The binder covers a surface of spinach chloroplast oxygen-evolving enhancer protein 3 where helices bearing charged and aromatic side chains meet a long, proline-rich loop region.

Target sequence: EARPIVVGPPPPLSGGLPGTENSDQARDGTLPYTKDRFYLQPLPPTEAAQRAKVSASEILNVKQFIDRKAWPSLQNDLRLRASYLRYDLKTVISAKPKDEKKSLQELTSKLFSSIDNLDHAAKIKSPTEAEKYYGQTVSNINEVLAKLG

Starting minibinder, 94 residues: ESMLEMQRRILQQLMQKFQQHRQQRGEPTEDQEDDDRKLEQLIQMAQRAIEQSQGTEEDLEDIMQLLHLIILQMWWMGIDVPEIVQQINDYMQQ

The two are predicted to dock like this:
Amino acid sequence: EARPIVVGPPPPLSGGLPGTENSDQARDGTLPYTKDRFYLQPLPPTEAAQRAKVSASEILNVKQFIDRKAWPSLQNDLRLRASYLRYDLKTVISAKPKDEKKSLQELTSKLFSSIDNLDHAAKIKSPTEAEKYYGQTVSNINEVLAKLG
Amino acid sequence: ESMLEMQRRILQQLMQKFQQHRQQRGEPTEDQEDDDRKLEQLIQMAQRAIEQSQGTEEDLEDIMQLLHLIILQMWWMGIDVPEIVQQINDYMQQ
Repeated sequence: EARPIVVGPPPPLSGGLPGTENSDQARDGTLPYTKDRFYLQPLPPTEAAQRAKVSASEILNVKQFIDRKAWPSLQNDLRLRASYLRYDLKTVISAKPKDEKKSLQELTSKLFSSIDNLDHAAKIKSPTEAEKYYGQTVSNINEVLAKLG
Repeated sequence: ESMLEMQRRILQQLMQKFQQHRQQRGEPTEDQEDDDRKLEQLIQMAQRAIEQSQGTEEDLEDIMQLLHLIILQMWWMGIDVPEIVQQINDYMQQ
């Protein structure tokens, strides 16, 4: 019997990040280390596509941070979700037929360009640019999701 | 190979990949400089944690979390290290 693969949203980053800056200060927020749960485990393409869909859906939820002008939260959550999404999309792309591979690669590049721009909008704290690039990110997510089988 | 020895080896490989990335990249943008600085901070934290480790389960968990954060930051920056992730996963599956 195959061992169950953890399929679900990536966990939030623990307290080794914003405002904490060494392992001693971050210790209470550290993810438990277990034999089966290094969360960047490679997944088969079908499971990678499922995790990519979850990560993409979670990116849509960053709108709340734009509305509240919570710019550091926007960058942190966006970067976490985008990191998992990029990893899983590479798995999915590698398994696609050649002609579908190129199409998905192009859509993925366009998506991450809009994600980078949204991240920059949060860095400069521009609501106008954040709304613009959020809209582009949503549109690009929908195109990528349509290509995930 | 002990867990700490593996973690030190993995960190050295991650640092090498970062150096290669910087050498191959042209002049960085301000955002890329900020991303580099964040990655450098994580690497320094991991180096210190490895140097100060007494081998306790808690120490090894802290170091592994820092390696995880470094890999996530590298993926954000477009630095792909699937062979390094596989090495960690292979070690963990022994």

Initially, the binder's second helix forms salt bridges with target Arg79 and Lys123, while its third and fourth helices cover target Tyr33, Phe38, Leu40, Tyr84 and Tyr87. However plausible, all structures and binding effects here are computed, not measured.

## Variant 1

Problem: Say we swap binder leucine 72 to histidine. Is the prediction a gain, a loss or no real change in binding?

Solution: A loss. Leu72, in the third helix, rests against target Leu40 and Tyr84, and its backbone hydrogen-bonds to Ser83. With histidine, the binder cannot be placed reliably, suggesting that this greasy patch tolerates a polar ring poorly.

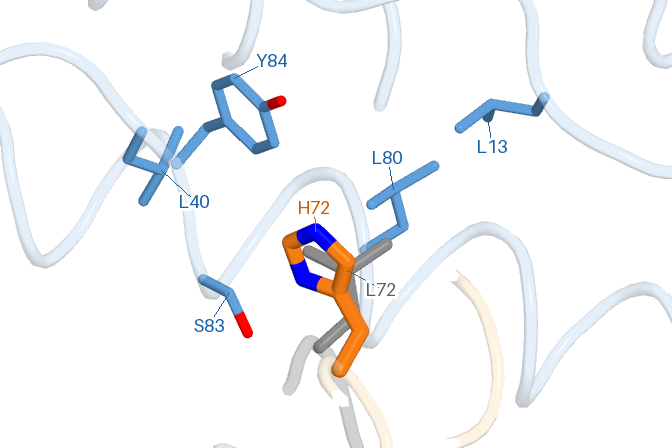
Leucine 72 to histidine, with the old side chain gray, the new one orange and target residues, including Leu40 and Tyr84, blue. Here and below, any dashes link polar atoms that lie close in one sampled model; the text goes by what most predictions agree on, which may be fewer bonds.

## Variant 2

Problem: Is a variant with aspartate 62 to methionine, glutamine 65 to tyrosine and methionine 92 to leucine predicted to bind more strongly than the start?

Solution: No, equivalent. Met62 trades a salt bridge with target Arg27 for contact with Pro18. Tyr65 hydrogen-bonds to the target backbone at Pro9 and Pro10, and Leu92 reaches target Phe38. Gains and losses may cancel.

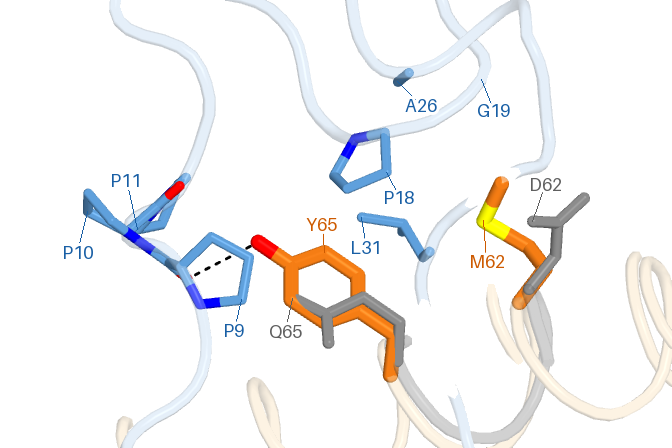
Glutamine 65 to tyrosine and aspartate 62 to methionine, with target Pro9, Pro10 and Pro18.

## Variant 3

Problem: Can the asparagine 89 to tyrosine variant out-bind the start?

Solution: Yes, it is predicted to. This fourth-helix position keeps target Phe38 and Gln41 and adds Ile5 and Pro42 as the binder shifts. The larger ring probably covers more nonpolar loop surface. The swap is carried forward.

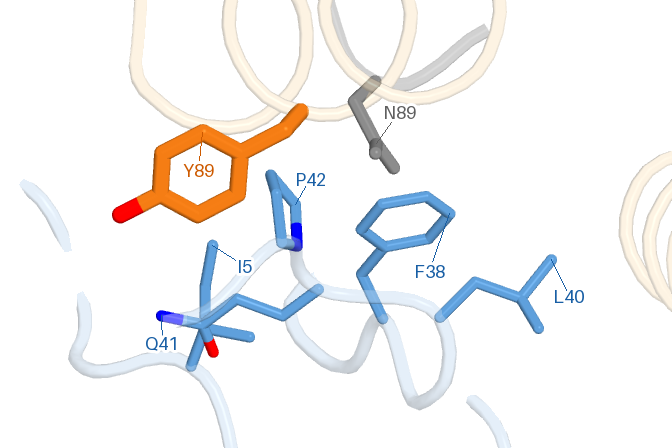
Asparagine 89 to tyrosine, with target Ile5, Phe38, Gln41 and Pro42.

## Variant 4

Problem: Would glutamate 61 to methionine, aspartate 62 to methionine and glutamine 65 to tyrosine improve the best design so far?

Solution: Probably not; predicted binding looks unchanged. These third-helix residues meet target Leu31, Pro18 and Pro32, respectively. However, the salt bridge to target Arg27 disappears and binder Tyr89 loses target Ile5 and Gln41, perhaps offsetting the new packing.

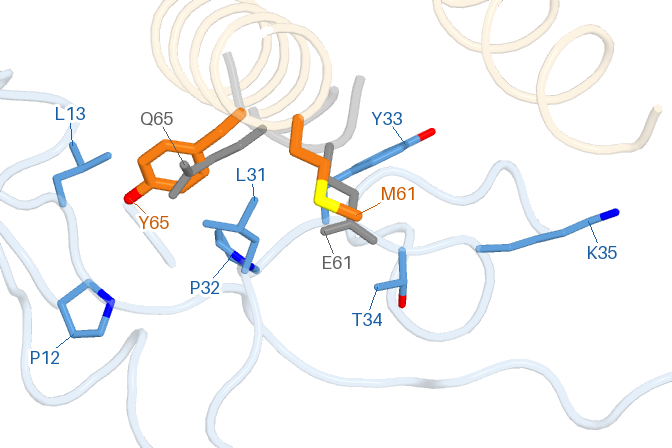
Glutamine 65 to tyrosine and glutamate 61 to methionine, with target Leu31, Pro32 and Tyr33.

## Variant 5

Problem: With glutamate 61 to methionine alone, does the variant bind less well than the best design so far?

Solution: Yes, probably less well, by prediction. Glu61 only grazes the target, whereas Met61 lies against target Thr30 and Tyr33. But the binder moves, separating its His68 from target Leu40 and its Trp75 from target Ser83, which may cost more.

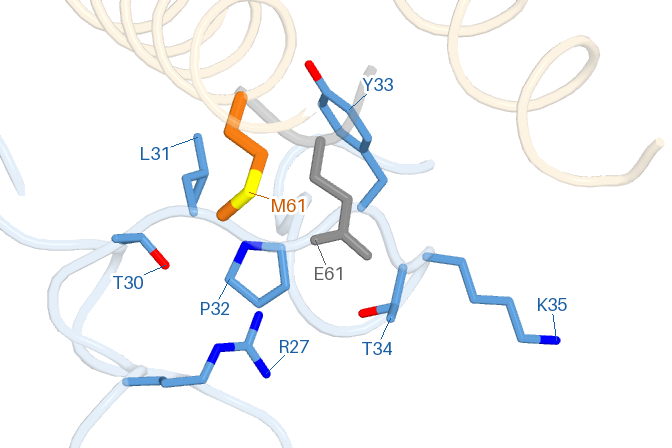
Glutamate 61 to methionine, with target Thr30 and Tyr33.

## Variant 6

Problem: Does glutamine 65 to tyrosine alone give better predicted affinity than the best design so far has?

Solution: No, about equal affinity. Position 65 leaves target Tyr33 for Leu13, Pro18 and Thr30, while binder Val85 loses target Phe38. The packing seems relocated without being improved.

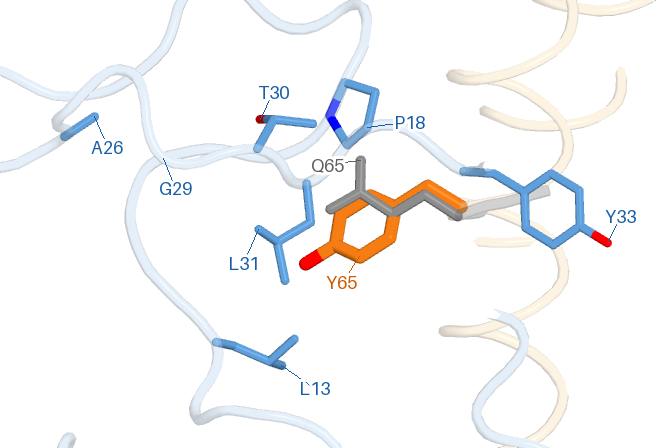
Glutamine 65 to tyrosine, with target Leu13, Pro18 and Thr30.

## Variant 7

Problem: Say we swap isoleucine 71 to tyrosine. Gain, loss or no real change in modelled binding?

Solution: Loss. Ile71, in the third helix, sits against target Leu40. Tyrosine instead touches target Tyr39 and hydrogen-bonds to the Phe38 backbone. Its bulk may displace the helix, since binder His68 and Leu72 both lose target Leu40.

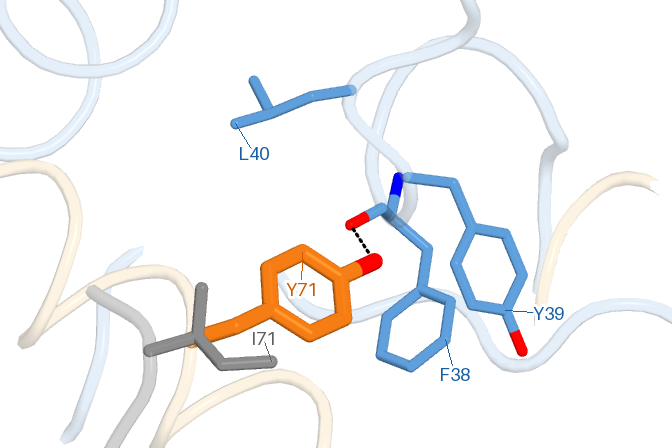
Isoleucine 71 to tyrosine, with target Phe38, Tyr39 and Leu40.

## Variant 8

Problem: Is the tryptophan 75 to phenylalanine variant a stronger binder than the best design so far?

Solution: Yes, it is predicted to be far stronger. This third-helix position gives up target Tyr84 but keeps Leu40, Ser83, Tyr87 and a backbone hydrogen bond to Arg86. The smaller ring may let the binder settle better, as new contacts form with target Pro10, Leu17 and His120. Phe75 is kept alongside Tyr89.

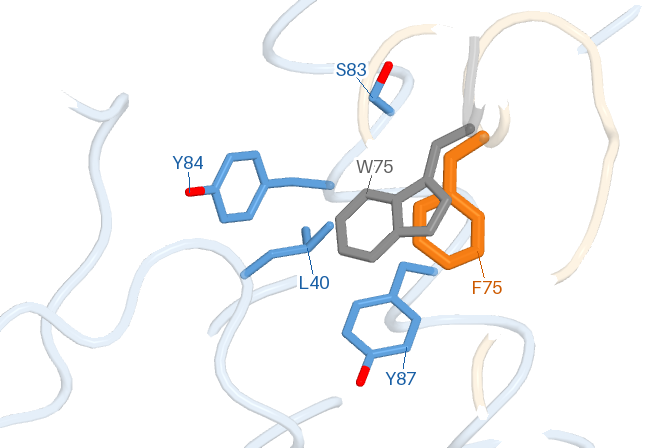
Tryptophan 75 to phenylalanine, with target Leu40, Ser83, Tyr84 and Tyr87.

## Variant 9

Problem: Can a variant with glutamate 58 to tryptophan, methionine 64 to leucine and histidine 68 to aspartate out-bind the best design so far?

Solution: No, it is predicted to fall far short. Trp58 reaches target Pro11 and Pro12, and Leu64 moves from target Tyr33 to Phe38. Position 68 loses target Pro10 and now presses a charge against Phe38 and Tyr39. Burying that charge could be costly, though no swap is isolated.

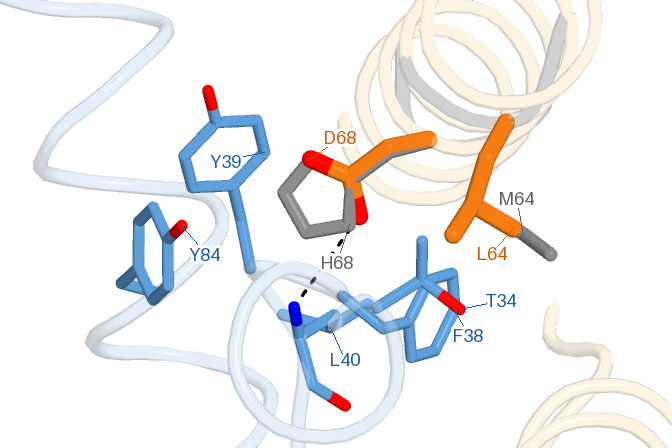
Histidine 68 to aspartate and methionine 64 to leucine near target Phe38 and Tyr39, with the old binder overlaid on the new pose.

## Variant 10

Problem: Would histidine 68 to valine, tryptophan 76 to arginine and glutamine 86 to phenylalanine make the binder better?

Solution: Probably not; predicted binding looks far worse. No dependable bound arrangement emerges. Previously, His68 touches target Pro10 and Tyr39, Gln86 skims target Pro42, and Trp76 nestles among target Arg79, Ala82, Ile115 and Asp119. Replacing that broad ring with a positive charge near Arg79 is a plausible but unproven cause.

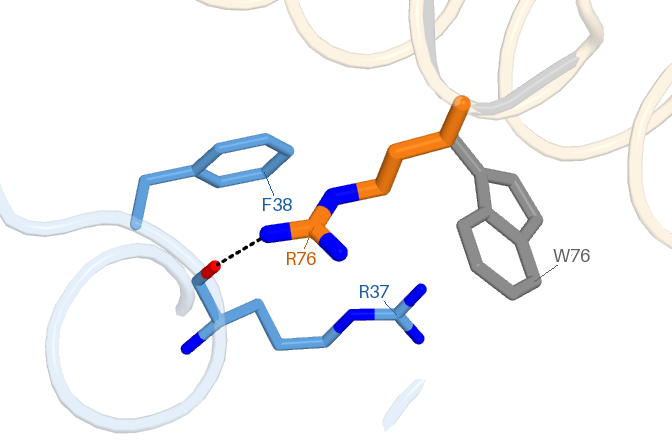
Tryptophan 76 to arginine, with target Arg37 and Phe38 and the old binder overlaid on the new pose.

## Variant 11

Problem: With binder Phe75 now present, does the glutamine 65 to tyrosine variant bind less well than the best design so far?

Solution: Yes, modelled binding is probably weaker. Tyrosine keeps target Leu13 and adds Pro10, Pro11 and Pro12, but binder His68 loses target Pro10 and binder Asp31 loses its packing against target His120. Extra local contact need not help the whole interface.

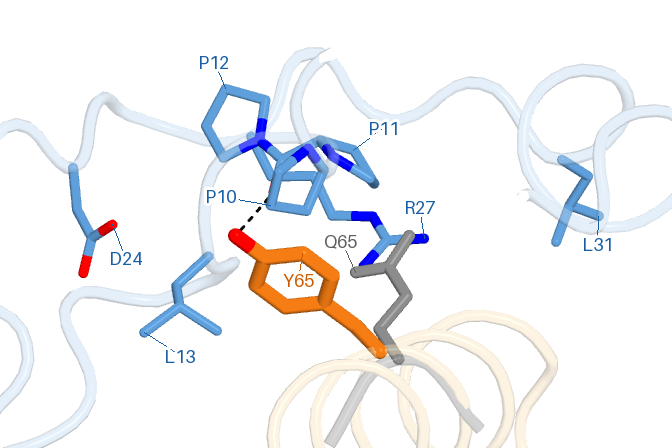
Glutamine 65 to tyrosine, with target Pro10 through Leu13.

## Variant 12

Problem: Do methionine 45 to tyrosine, glutamate 61 to threonine and methionine 64 to glutamine give better predicted affinity than the best design so far has?

Solution: No, probably poorer affinity. Thr61 hydrogen-bonds to target Tyr33, but positions 45 and 64 let go of target Leu17 and Tyr33 and find no stable partners. Lost nonpolar packing may outweigh the new bond.

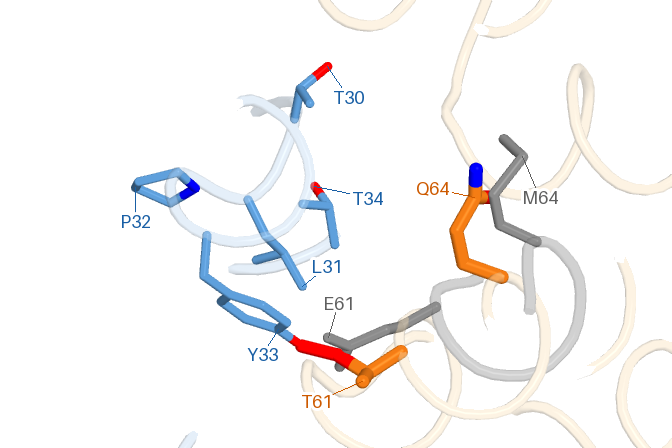
Glutamate 61 to threonine and methionine 64 to glutamine, with target Leu31, Pro32 and Tyr33.

## Variant 13

Problem: Say we swap glutamate 58 to alanine, phenylalanine 75 to alanine and glutamine 93 to asparagine. Gain, loss or no real change in computed binding?

Solution: A large loss. Ala58 and Asn93 touch target Arg27 and Arg3, respectively, but Ala75 no longer reaches target Leu40 or Tyr87. Uncovering that hydrophobic patch may matter, although the other swaps could contribute.

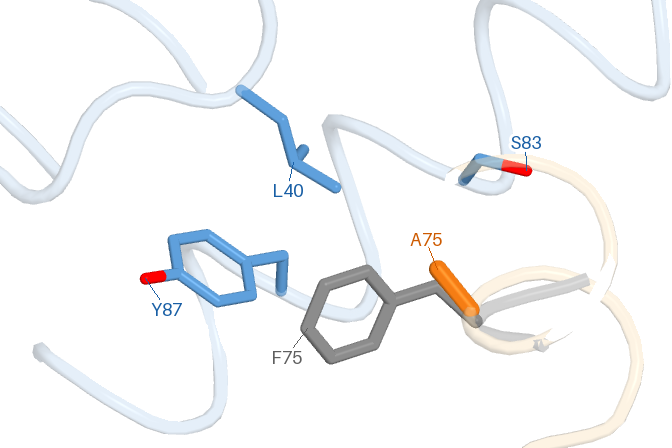
Phenylalanine 75 to alanine, with target Leu40, Ser83 and Tyr87.

## Variant 14

Problem: Is a variant with methionine 3 to leucine, glutamine 65 to tyrosine and histidine 68 to glutamine expected to bind more strongly than the best design so far?

Solution: No, equivalent. Position 3 has no lasting target contact either way, and Tyr65 again lines target Pro10 through Leu13. Gln68 hydrogen-bonds to the target backbone at Arg37 and Tyr39, suggesting that a neutral polar side chain can stand in for histidine.

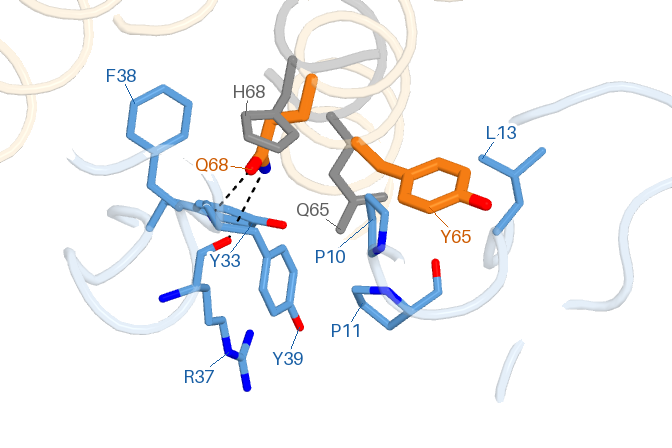
Glutamine 65 to tyrosine and histidine 68 to glutamine, with target Pro11, Arg37 and Tyr39.

## Variant 15

Problem: Can the phenylalanine 75 to asparagine variant out-bind the best design so far?

Solution: No, its predicted binding falls far short. Asparagine retains target Ser83 and Tyr87 but loses Leu40, and the binder shifts. A small polar amide seems a poor substitute for a hydrophobic ring here.

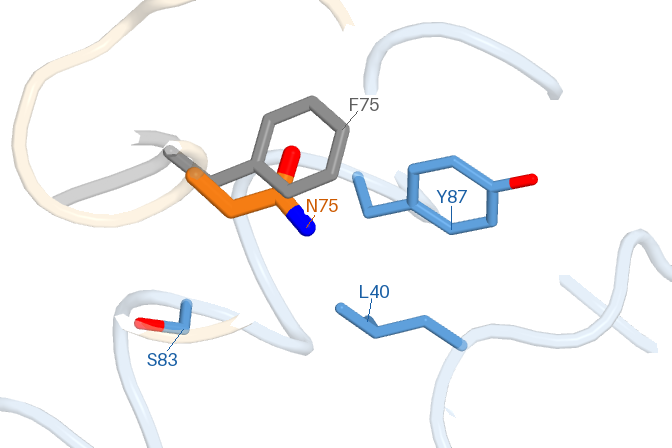
Phenylalanine 75 to asparagine, with target Leu40, Ser83 and Tyr87.

## Variant 16

Problem: Would glutamate 61 to methionine, aspartate 62 to methionine and phenylalanine 75 to isoleucine make the binder better?

Solution: Probably, yes; predicted binding improves. Ile75 fits against target Ser83, Arg86 and Tyr87, and binder Val85 gains target Pro42. Like asparagine, isoleucine loses target Leu40, so hydrophobic character may matter more than that contact. Positions 61 and 62 release target Leu31, Pro32 and Arg27, and neither methionine engages steadily. They may still influence how the binder sits, so credit belongs to the combination. All three swaps are kept.

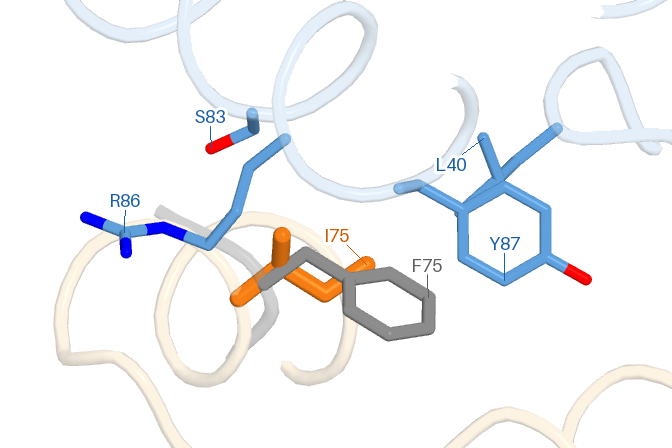
Phenylalanine 75 to isoleucine, with target Ser83, Arg86 and Tyr87.

## Variant 17

Problem: Does the isoleucine 88 to methionine variant bind less well than the best design so far?

Solution: No, it is predicted to bind just as well. Either side chain reaches from the fourth helix to target Phe38, suggesting some latitude in hydrophobic shape. Ile88 stays.

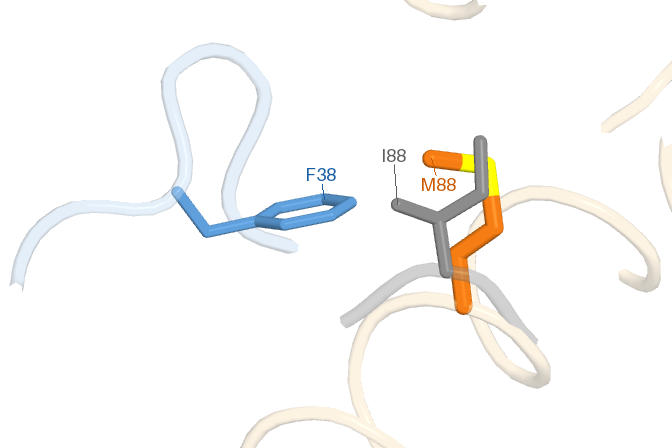
Isoleucine 88 to methionine, with target Phe38.

## What the target wants

Variant 16 is the overall best and is predicted to bind far better than the start. It carries glutamate 61 to methionine, aspartate 62 to methionine, tryptophan 75 to isoleucine and asparagine 89 to tyrosine.

Final sequence: ESMLEMQRRILQQLMQKFQQHRQQRGEPTEDQEDDDRKLEQLIQMAQRAIEQSQGTEEDLMMIMQLLHLIILQMIWMGIDVPEIVQQIYDYMQQ

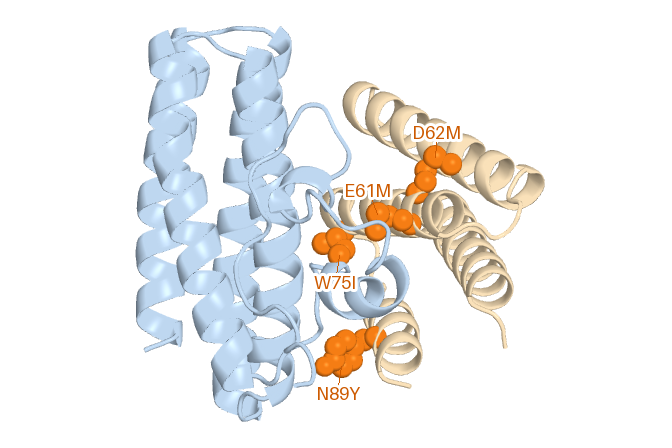
The final complex, with the target pale blue, the binder pale orange and side chains that differ from the start as orange spheres.

The predictions favor a hydrophobic center on the binder's third helix: Leu72 against target Tyr84, Trp76 against target Ala82 and Ile115, and a medium-sized nonpolar residue at 75, isoleucine or phenylalanine, against target Tyr87. Binder position 68 appears to accept histidine or glutamine. On the fourth helix, they favor tyrosine at 89 against target Ile5, Gln41 and Pro42, and a hydrophobic residue at 88 against target Phe38. Binder Asp31, Asp34, Asp35 and Asp80 retain salt bridges with target Lys123, Arg79 and Lys90, though no variant tests them.

The predictions disfavor histidine at binder position 72, tyrosine at 71, and tryptophan or asparagine at 75. Alanine at 75, aspartate at 68 and arginine at 76 are suspect, but appear only in combinations. Tyrosine at 65 brings no predicted gain in any setting tried, however closely it packs against the target's loop.